The surface this nanobody covers is helical, a patch of the PUB domain-containing protein from Phytophthora kernoviae where acidic side chains and lysines lie among leucine, isoleucine and valine. In the starting design, CDR2 and CDR3 make most of the contacts, with some help from the framework.

The target sequence is MEWLKKKKDEAKQAAAKISNKRTAFRGDGNDPPRAISAAETLIKMLGNVVKNPQEEKFRKIRLSNAAIQSKLVAVPGAVDILAEAGFSKLELDGEVYLMLAADVFQVERVQSAIDRTEVALIQLQHDLA

The starting nanobody is QVQLQESGGGLVQAGGSLRLSCAASGRTVSSRGMGWYRQAPGKERELVATILIFGSTIYADSVRGRFTIARDNAKNTVYLQMNSLNPEDTAVYYCNARAFDDSDGRFLLYWGQGTQVTVSS

Co-folded model of the target and the binder:
Amino acid sequence: MEWLKKKKDEAKQAAAKISNKRTAFRGDGNDPPRAISAAETLIKMLGNVVKNPQEEKFRKIRLSNAAIQSKLVAVPGAVDILAEAGFSKLELDGEVYLMLAADVFQVERVQSAIDRTEVALIQLQHDLA
Amino acid sequence: QVQLQESGGGLVQAGGSLRLSCAASGRTVSSRGMGWYRQAPGKERELVATILIFGSTIYADSVRGRFTIARDNAKNTVYLQMNSLNPEDTAVYYCNARAFDDSDGRFLLYWGQGTQVTVSS
């Protein structure tokens, strides 16, 4: 009896985690149009990594880029999604990059980050409707 | 432009089954996310089930194990098999599609007109 209840409680908690609750995009600190734009940008960028696994340029993001600053860095939670996909900071020649190293790259890890971002985008668009 | 046509709704007794279909027509492109939402009277529209653009599936907790979403890519159609229906499943069911447009880098969002599902006790 007690063991069965514990398993039901664990299943309930696991099911709650299936919905994408980890994305900060829907927080009050975000303007919904900015959060939507960030989600679209992330899905495009990570989608390019999956579609073109041989192209190193898609695994390298210059943080000082103005569009990256305004669309991703300024949006709470957006850069964290890149980290979940395997991107990490690297400083080269006075510039800071987010890099997805070839030996860290896993297609399923990147696809999981895309999926979570799409779930967040769906919710953001639904909340605006 | 994409148009969504839903079918398969209707009246069914509790414990029964229905299969909803949603055919997408018009401009067709690469991978597309497709799914189902529902709205009961006086409630907000909620996600029921969706296939994401890369093929993963998401189900609402309330339908897990009873509903199954599937897609026929050749027909550009998504299905929702609804088993073990209960009166709380009564709602208008809306098909939804999301298309990634490589040319402008945006997700375009489409809705069907809805189909009524009524589950009698």

Every structure and outcome here is a computed view of the interface, and none is a laboratory measurement. Numbering runs sequentially along each chain, without an antibody scheme. All edits are in the binder, and each variant is made from the current lead and compared with it.

The first variant is R98G, and the predicted result is a large loss relative to the starting design. In CDR3, R98 forms a salt bridge with the target's E118 and lies against its I122. Glycine offers neither the charge nor the long aliphatic stem, and the binder can no longer be placed reliably.

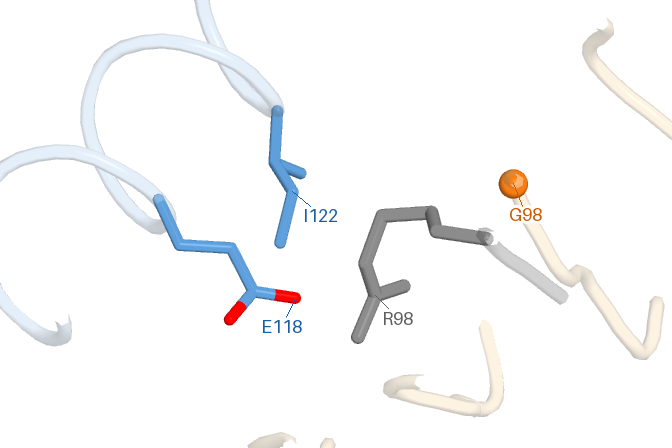
R98G on the earlier pose near target E118 and I122, with the old side chain gray, the new one orange and target residues blue. These views use one predicted model apiece and draw its polar contacts as dashes; the discussion ignores those that don't recur across predictions.

With F107L, the complex is expected to be less stable. The CDR3 phenylalanine rests on the target's I43 and L121. Leucine is also hydrophobic but presumably covers that pair less fully than a flat ring, and its docking is uncertain.

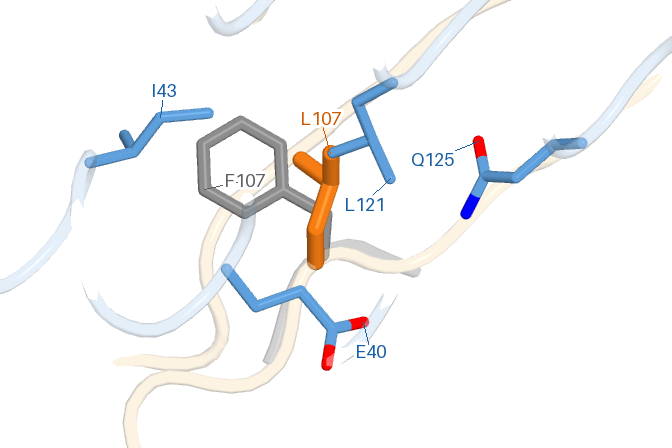
F107L on the earlier pose, with target E40, I43, L121 and Q125.

The modelled effect of I58S on binding is strongly negative. I58, in CDR2, only grazes the target's V119, yet serine leaves no dependable pose. So light a contact hardly explains the result, though the isoleucine may also support its own loop.

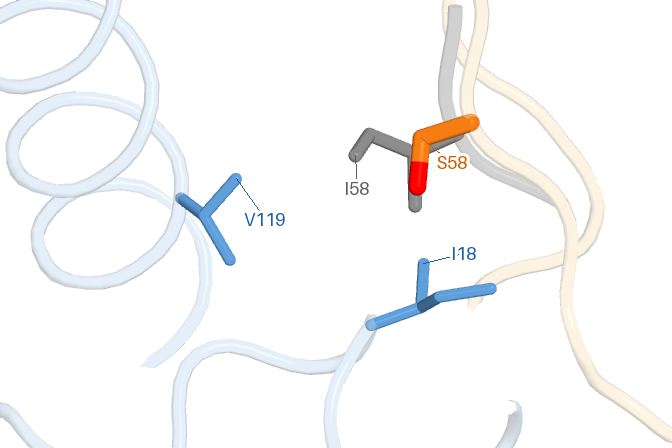
I58S on the earlier pose, with target I18 and V119.

F107I brings a large decrease in predicted binding. Again the ring over the target's I43 and L121 is gone, and no clear binding mode emerges. Taken with leucine, this suggests that hydrophobicity alone is not enough here and that size and shape matter.

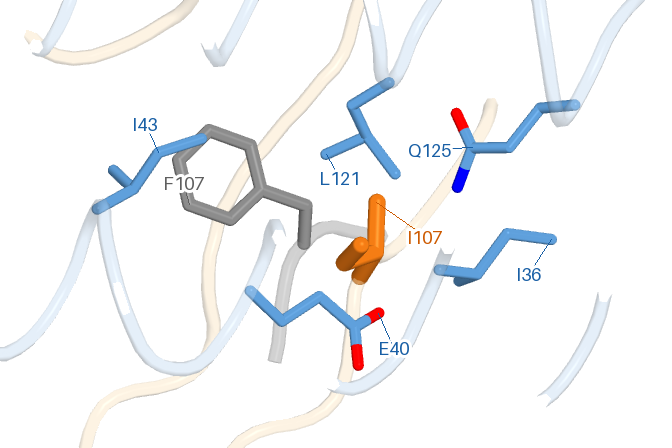
F107I on the earlier pose, with target I36, E40, I43, L121 and Q125.

For the binder carrying L52M, association is computed to be strongly disfavored. L52 in CDR2 sits against the target's D115 and E118. Methionine is longer and more flexible, and the lack of a settled complex hints that the site suits leucine's particular branching.

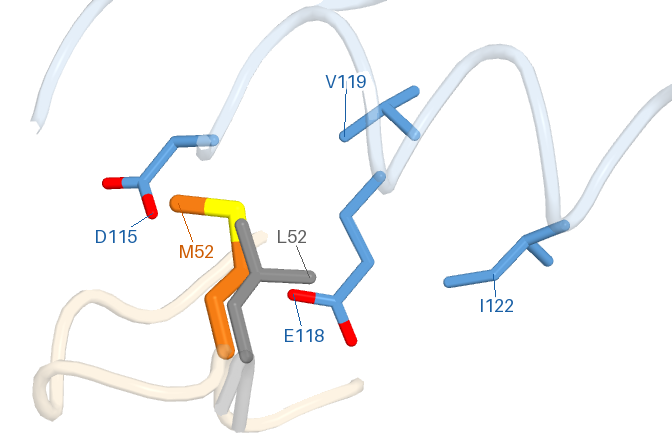
L52M on the earlier pose, with target D115, E118, V119 and I122.

Next comes L52Y+I53K+F54W, predicted to fall far behind the current lead. The original CDR2 residues work side by side: L52 meets the target's D115 and E118, I53 contacts E118 and hydrogen-bonds to it through the backbone, and F54 lies on G47 and I114. The replacements may crowd this stretch, but the pose is unresolved and no single edit can be blamed.

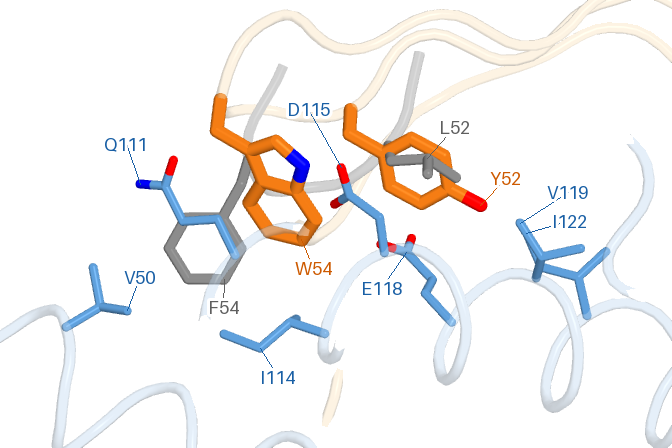
L52Y and F54W on the earlier pose, with target residues including I114, D115 and E118.

If the binder acquires F100N, the complex should be much less stable, by prediction. The CDR3 ring of F100 lies along the target's K44, whose methylene chain offers a nonpolar surface. A short polar amide is probably a poor substitute, and the variant has no trustworthy placement.

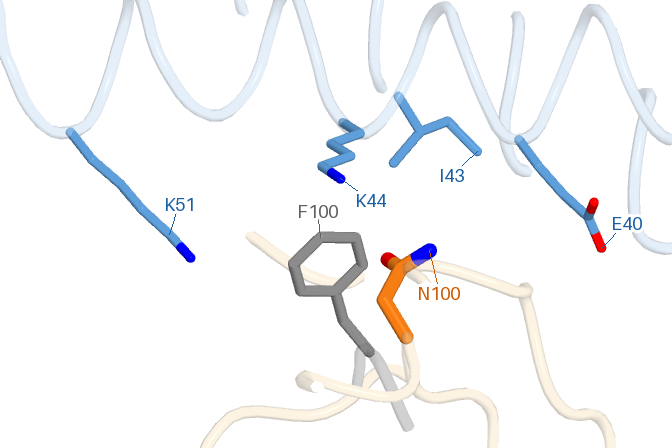
F100N, with target E40, I43, K44 and K51.

The computed effect of F54S is positive. The ring's contacts with the target's G47 and I114 go, the binder settles a little differently, and the serine meets Q111 and hydrogen-bonds to D115. A small hydroxyl is a natural partner for a carboxylate, and shedding bulk may let the loop seat better. This becomes the current lead, in which the binder's R106 and F107 also touch the target's E40.

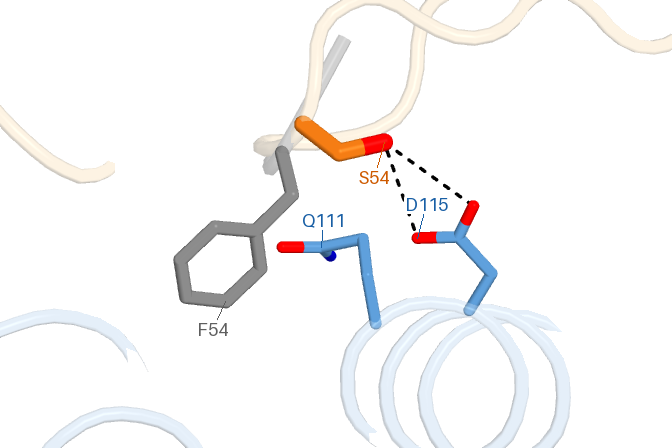
F54S, with the old binder overlaid on the new pose beside target Q111 and D115.

With L52H+S54Q+F107Y, predicted binding drops steeply. These edits disturb L52 against the target's D115, E118 and V119, the serine's hydrogen bond to D115, and the ring over E40, I43 and L121. The docking becomes indeterminate, and the responsibility cannot be divided among them.

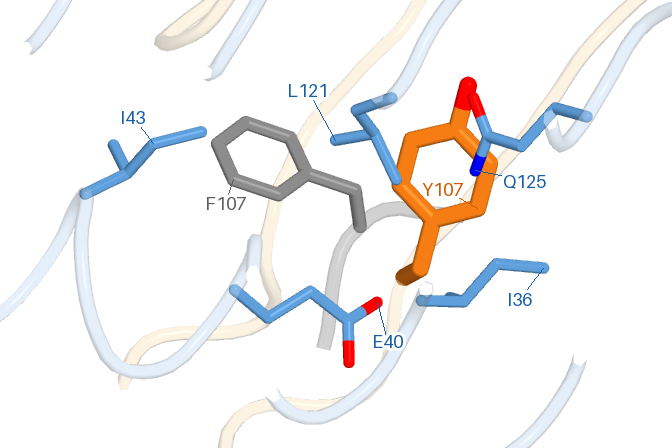
F107Y on the earlier pose, with target I36, E40, I43, L121 and Q125.

Association of the L109G variant is modelled as disfavored relative to the current lead. L109 in CDR3 leans on the target's Q125, which glycine scarcely reaches. The binder repositions: R98 gains packing against the target's E118 and F107 picks up P33 and I36, but R106 and F107 both let go of E40, including the backbone hydrogen bond from F107. The leucine seems to help hold the loop in register.

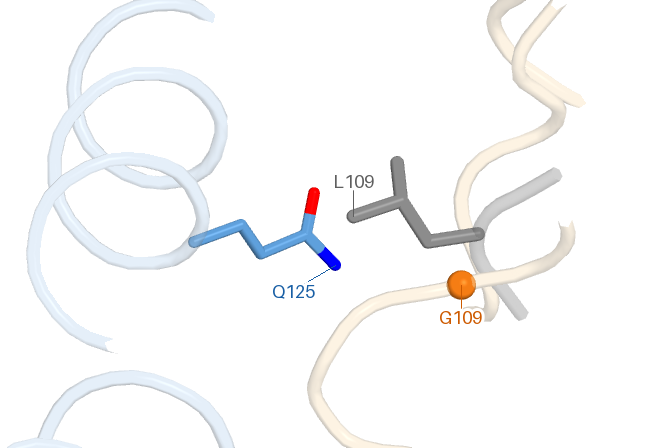
L109G beside target Q125.

L109H gives a large predicted loss. Histidine could in principle hydrogen-bond to the target's Q125, but no convincing pose is found. Since removing the side chain and substituting a polar ring both cost something, leucine's nonpolar bulk appears to be what suits the position.

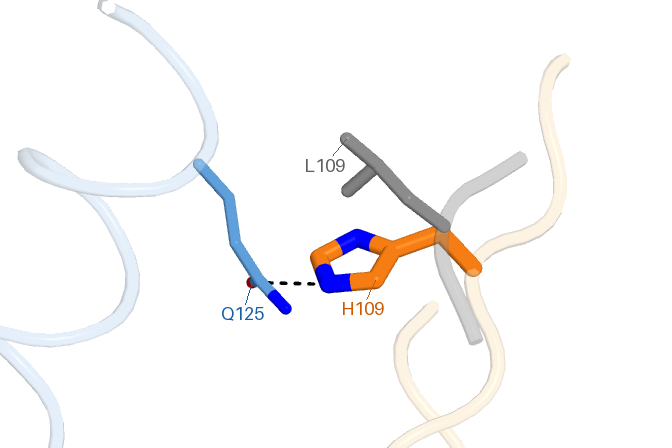
L109H beside target Q125.

With T57P, the complex is predicted to be more stable. Neither threonine nor proline at this CDR2 position keeps a persistent contact with the target, and the changes appear in CDR3. F100 gains the target's E40 as R106 loses it, while D102 makes a backbone hydrogen bond to the target's K44 and a salt bridge with its K51. Proline may act indirectly by stiffening CDR2. The current lead now carries F54S+T57P.

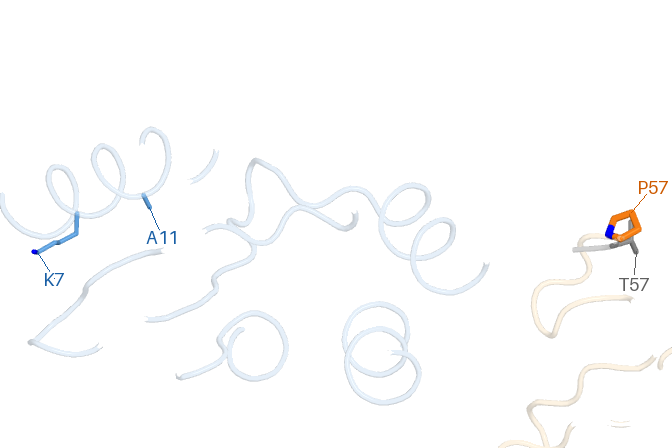
T57P, with target K7 and A11.

The effect of S31T on modelled binding is negative. This CDR1 position stays clear of the target with either side chain. Even so, F100 gives up the target's E40 to R106, and D102 loses its backbone bond to the target's K44. The contacts do not reveal how an added methyl group causes this.

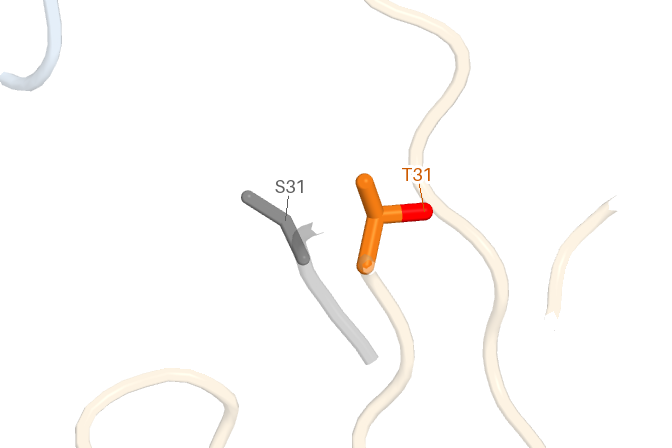
S31T, with no target residue near enough to be drawn.

I53W produces a sharp decrease in expected binding. I53 both presses against the target's E118 and hydrogen-bonds to it through the backbone. Tryptophan has the same backbone, but its bulk plausibly prevents that close approach, and the complex has no well-defined arrangement.

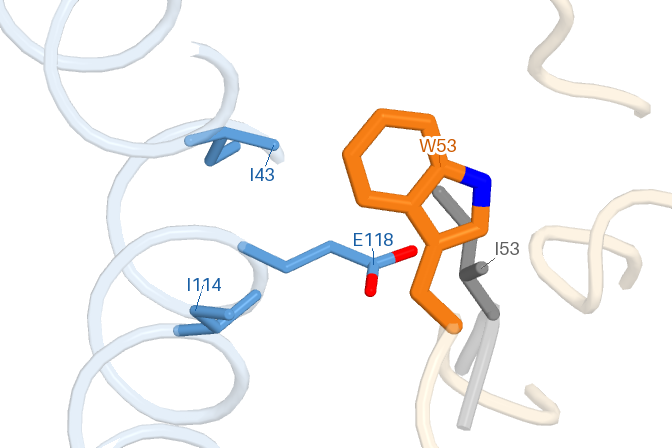
I53W on the earlier pose, with target I43, I114 and E118.

For G33P+L52I+F107L, predicted association is strongly disfavored. In a rearranged complex, the CDR1 proline lies against the target's E118 and I122, where glycine only brushed E118. I52 retains just D115, and L107 leaves I43 and L121 to skim E40 and Q125. The binder's L47, T50 and P57 find the target's H126, I122 and A11, respectively. These additions evidently do not make up for the losses, which include the R98 salt bridge and I53 backbone bond to the target's E118 and the R45 backbone bond to its H126. F107L was unfavorable alone in the starting design, but its share here is unknown.

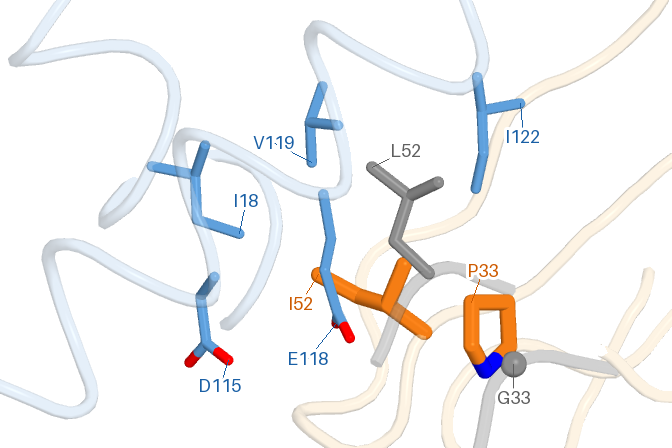
L52I and G33P, with the old binder overlaid on the new pose near target D115, E118, V119 and I122.

The variant R32N+D102E+D104S shows a computed gain over the current lead. Positions 32 in CDR1 and 104 in CDR3 have no lasting target contact before or after, and E102 only brushes the target's K44, giving up the backbone bond there and the salt bridge with K51. As the binder adjusts, R106 comes to lie against the target's E40 and forms a salt bridge with it, while F100 leaves E40 and the framework's Y37 leaves the target's H126. The new ion pair may account for the gain, though no edit can be credited individually. All three are carried forward.

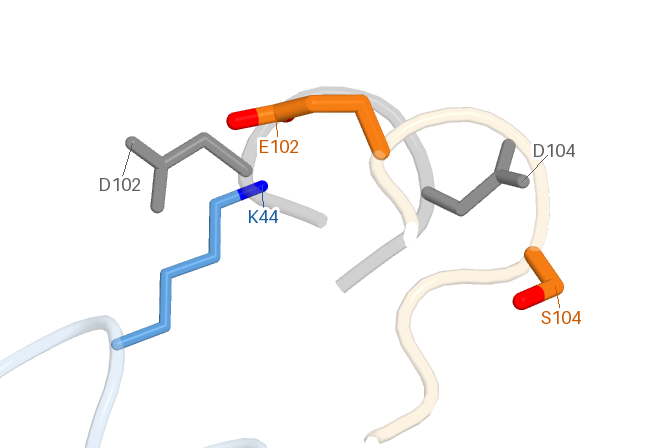
D102E and D104S, with the old binder overlaid on the new pose beside target K44.

Given R106E, the complex is expected to be less stable. The glutamate still lies against the target's E40, but like charges replace the salt bridge. The binder moves and Y37 regains the target's H126, apparently without compensating.

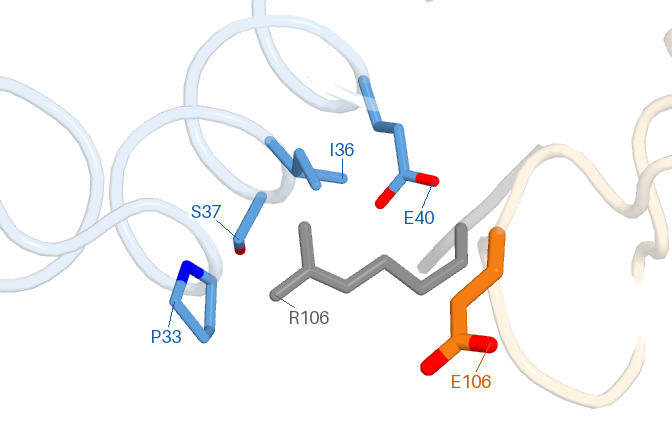
R106E, with target P33, I36, S37 and E40.

The predicted effect of R106N is strongly negative. Asparagine makes only a glancing contact with the target's E40, and the binder again changes position. Because a neutral residue fares worse than the acidic one, charge cannot be the whole explanation. Reach probably matters too, and arginine supplies both.

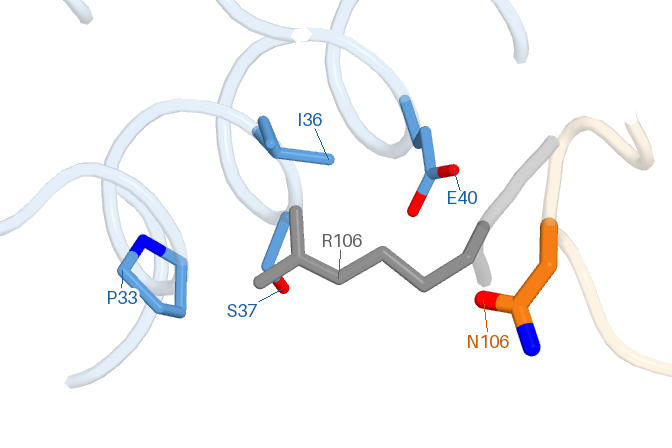
R106N, with target P33, I36, S37 and E40.

The best design overall is therefore R32N+F54S+T57P+D102E+D104S, predicted to bind far better than the start, with a confidently modelled interface.

Its sequence is QVQLQESGGGLVQAGGSLRLSCAASGRTVSSNGMGWYRQAPGKERELVATILISGSPIYADSVRGRFTIARDNAKNTVYLQMNSLNPEDTAVYYCNARAFDESSGRFLLYWGQGTQVTVSS

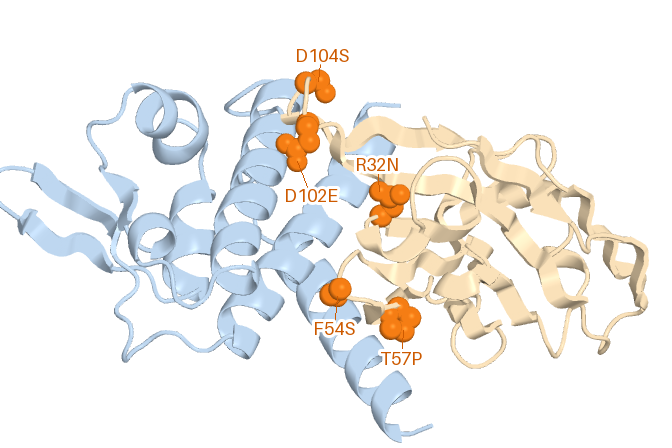
The whole final complex, with the target pale blue, the binder pale orange and the side chains that differ from the start as orange spheres.

What the predictions favor against this target is a binder that pairs with its carboxylates while covering the nonpolar surface between them. In CDR3, that means arginine at 98 for the target's E118 and I122, and a long, positive side chain at 106 for its E40. Phenylalanine is preferred at 107, over the target's I43 and L121 with backbone bonds to E40 and Q125, and also at 100, along its K44. Leucine at 109 suits the target's Q125.

In CDR2, the predictions favor leucine at 52 against the target's D115, E118 and V119, isoleucine at 53 with its backbone bonded to E118, and a small hydrogen-bonding serine at 54 for D115. Proline at 57 seems to help indirectly. Isoleucine at 58 is worth keeping, and in the final complex it meets the target's A11 and V119 while the binder's Y59 reaches K8.

The changes to avoid, on this computed evidence, are shortening either arginine, trading the CDR3 rings for aliphatic or small polar residues, adding bulk at 53, and putting glycine or histidine at 109. Even conservative swaps call for care, whether at a contact, as with L52M, or away from the target, as with S31T.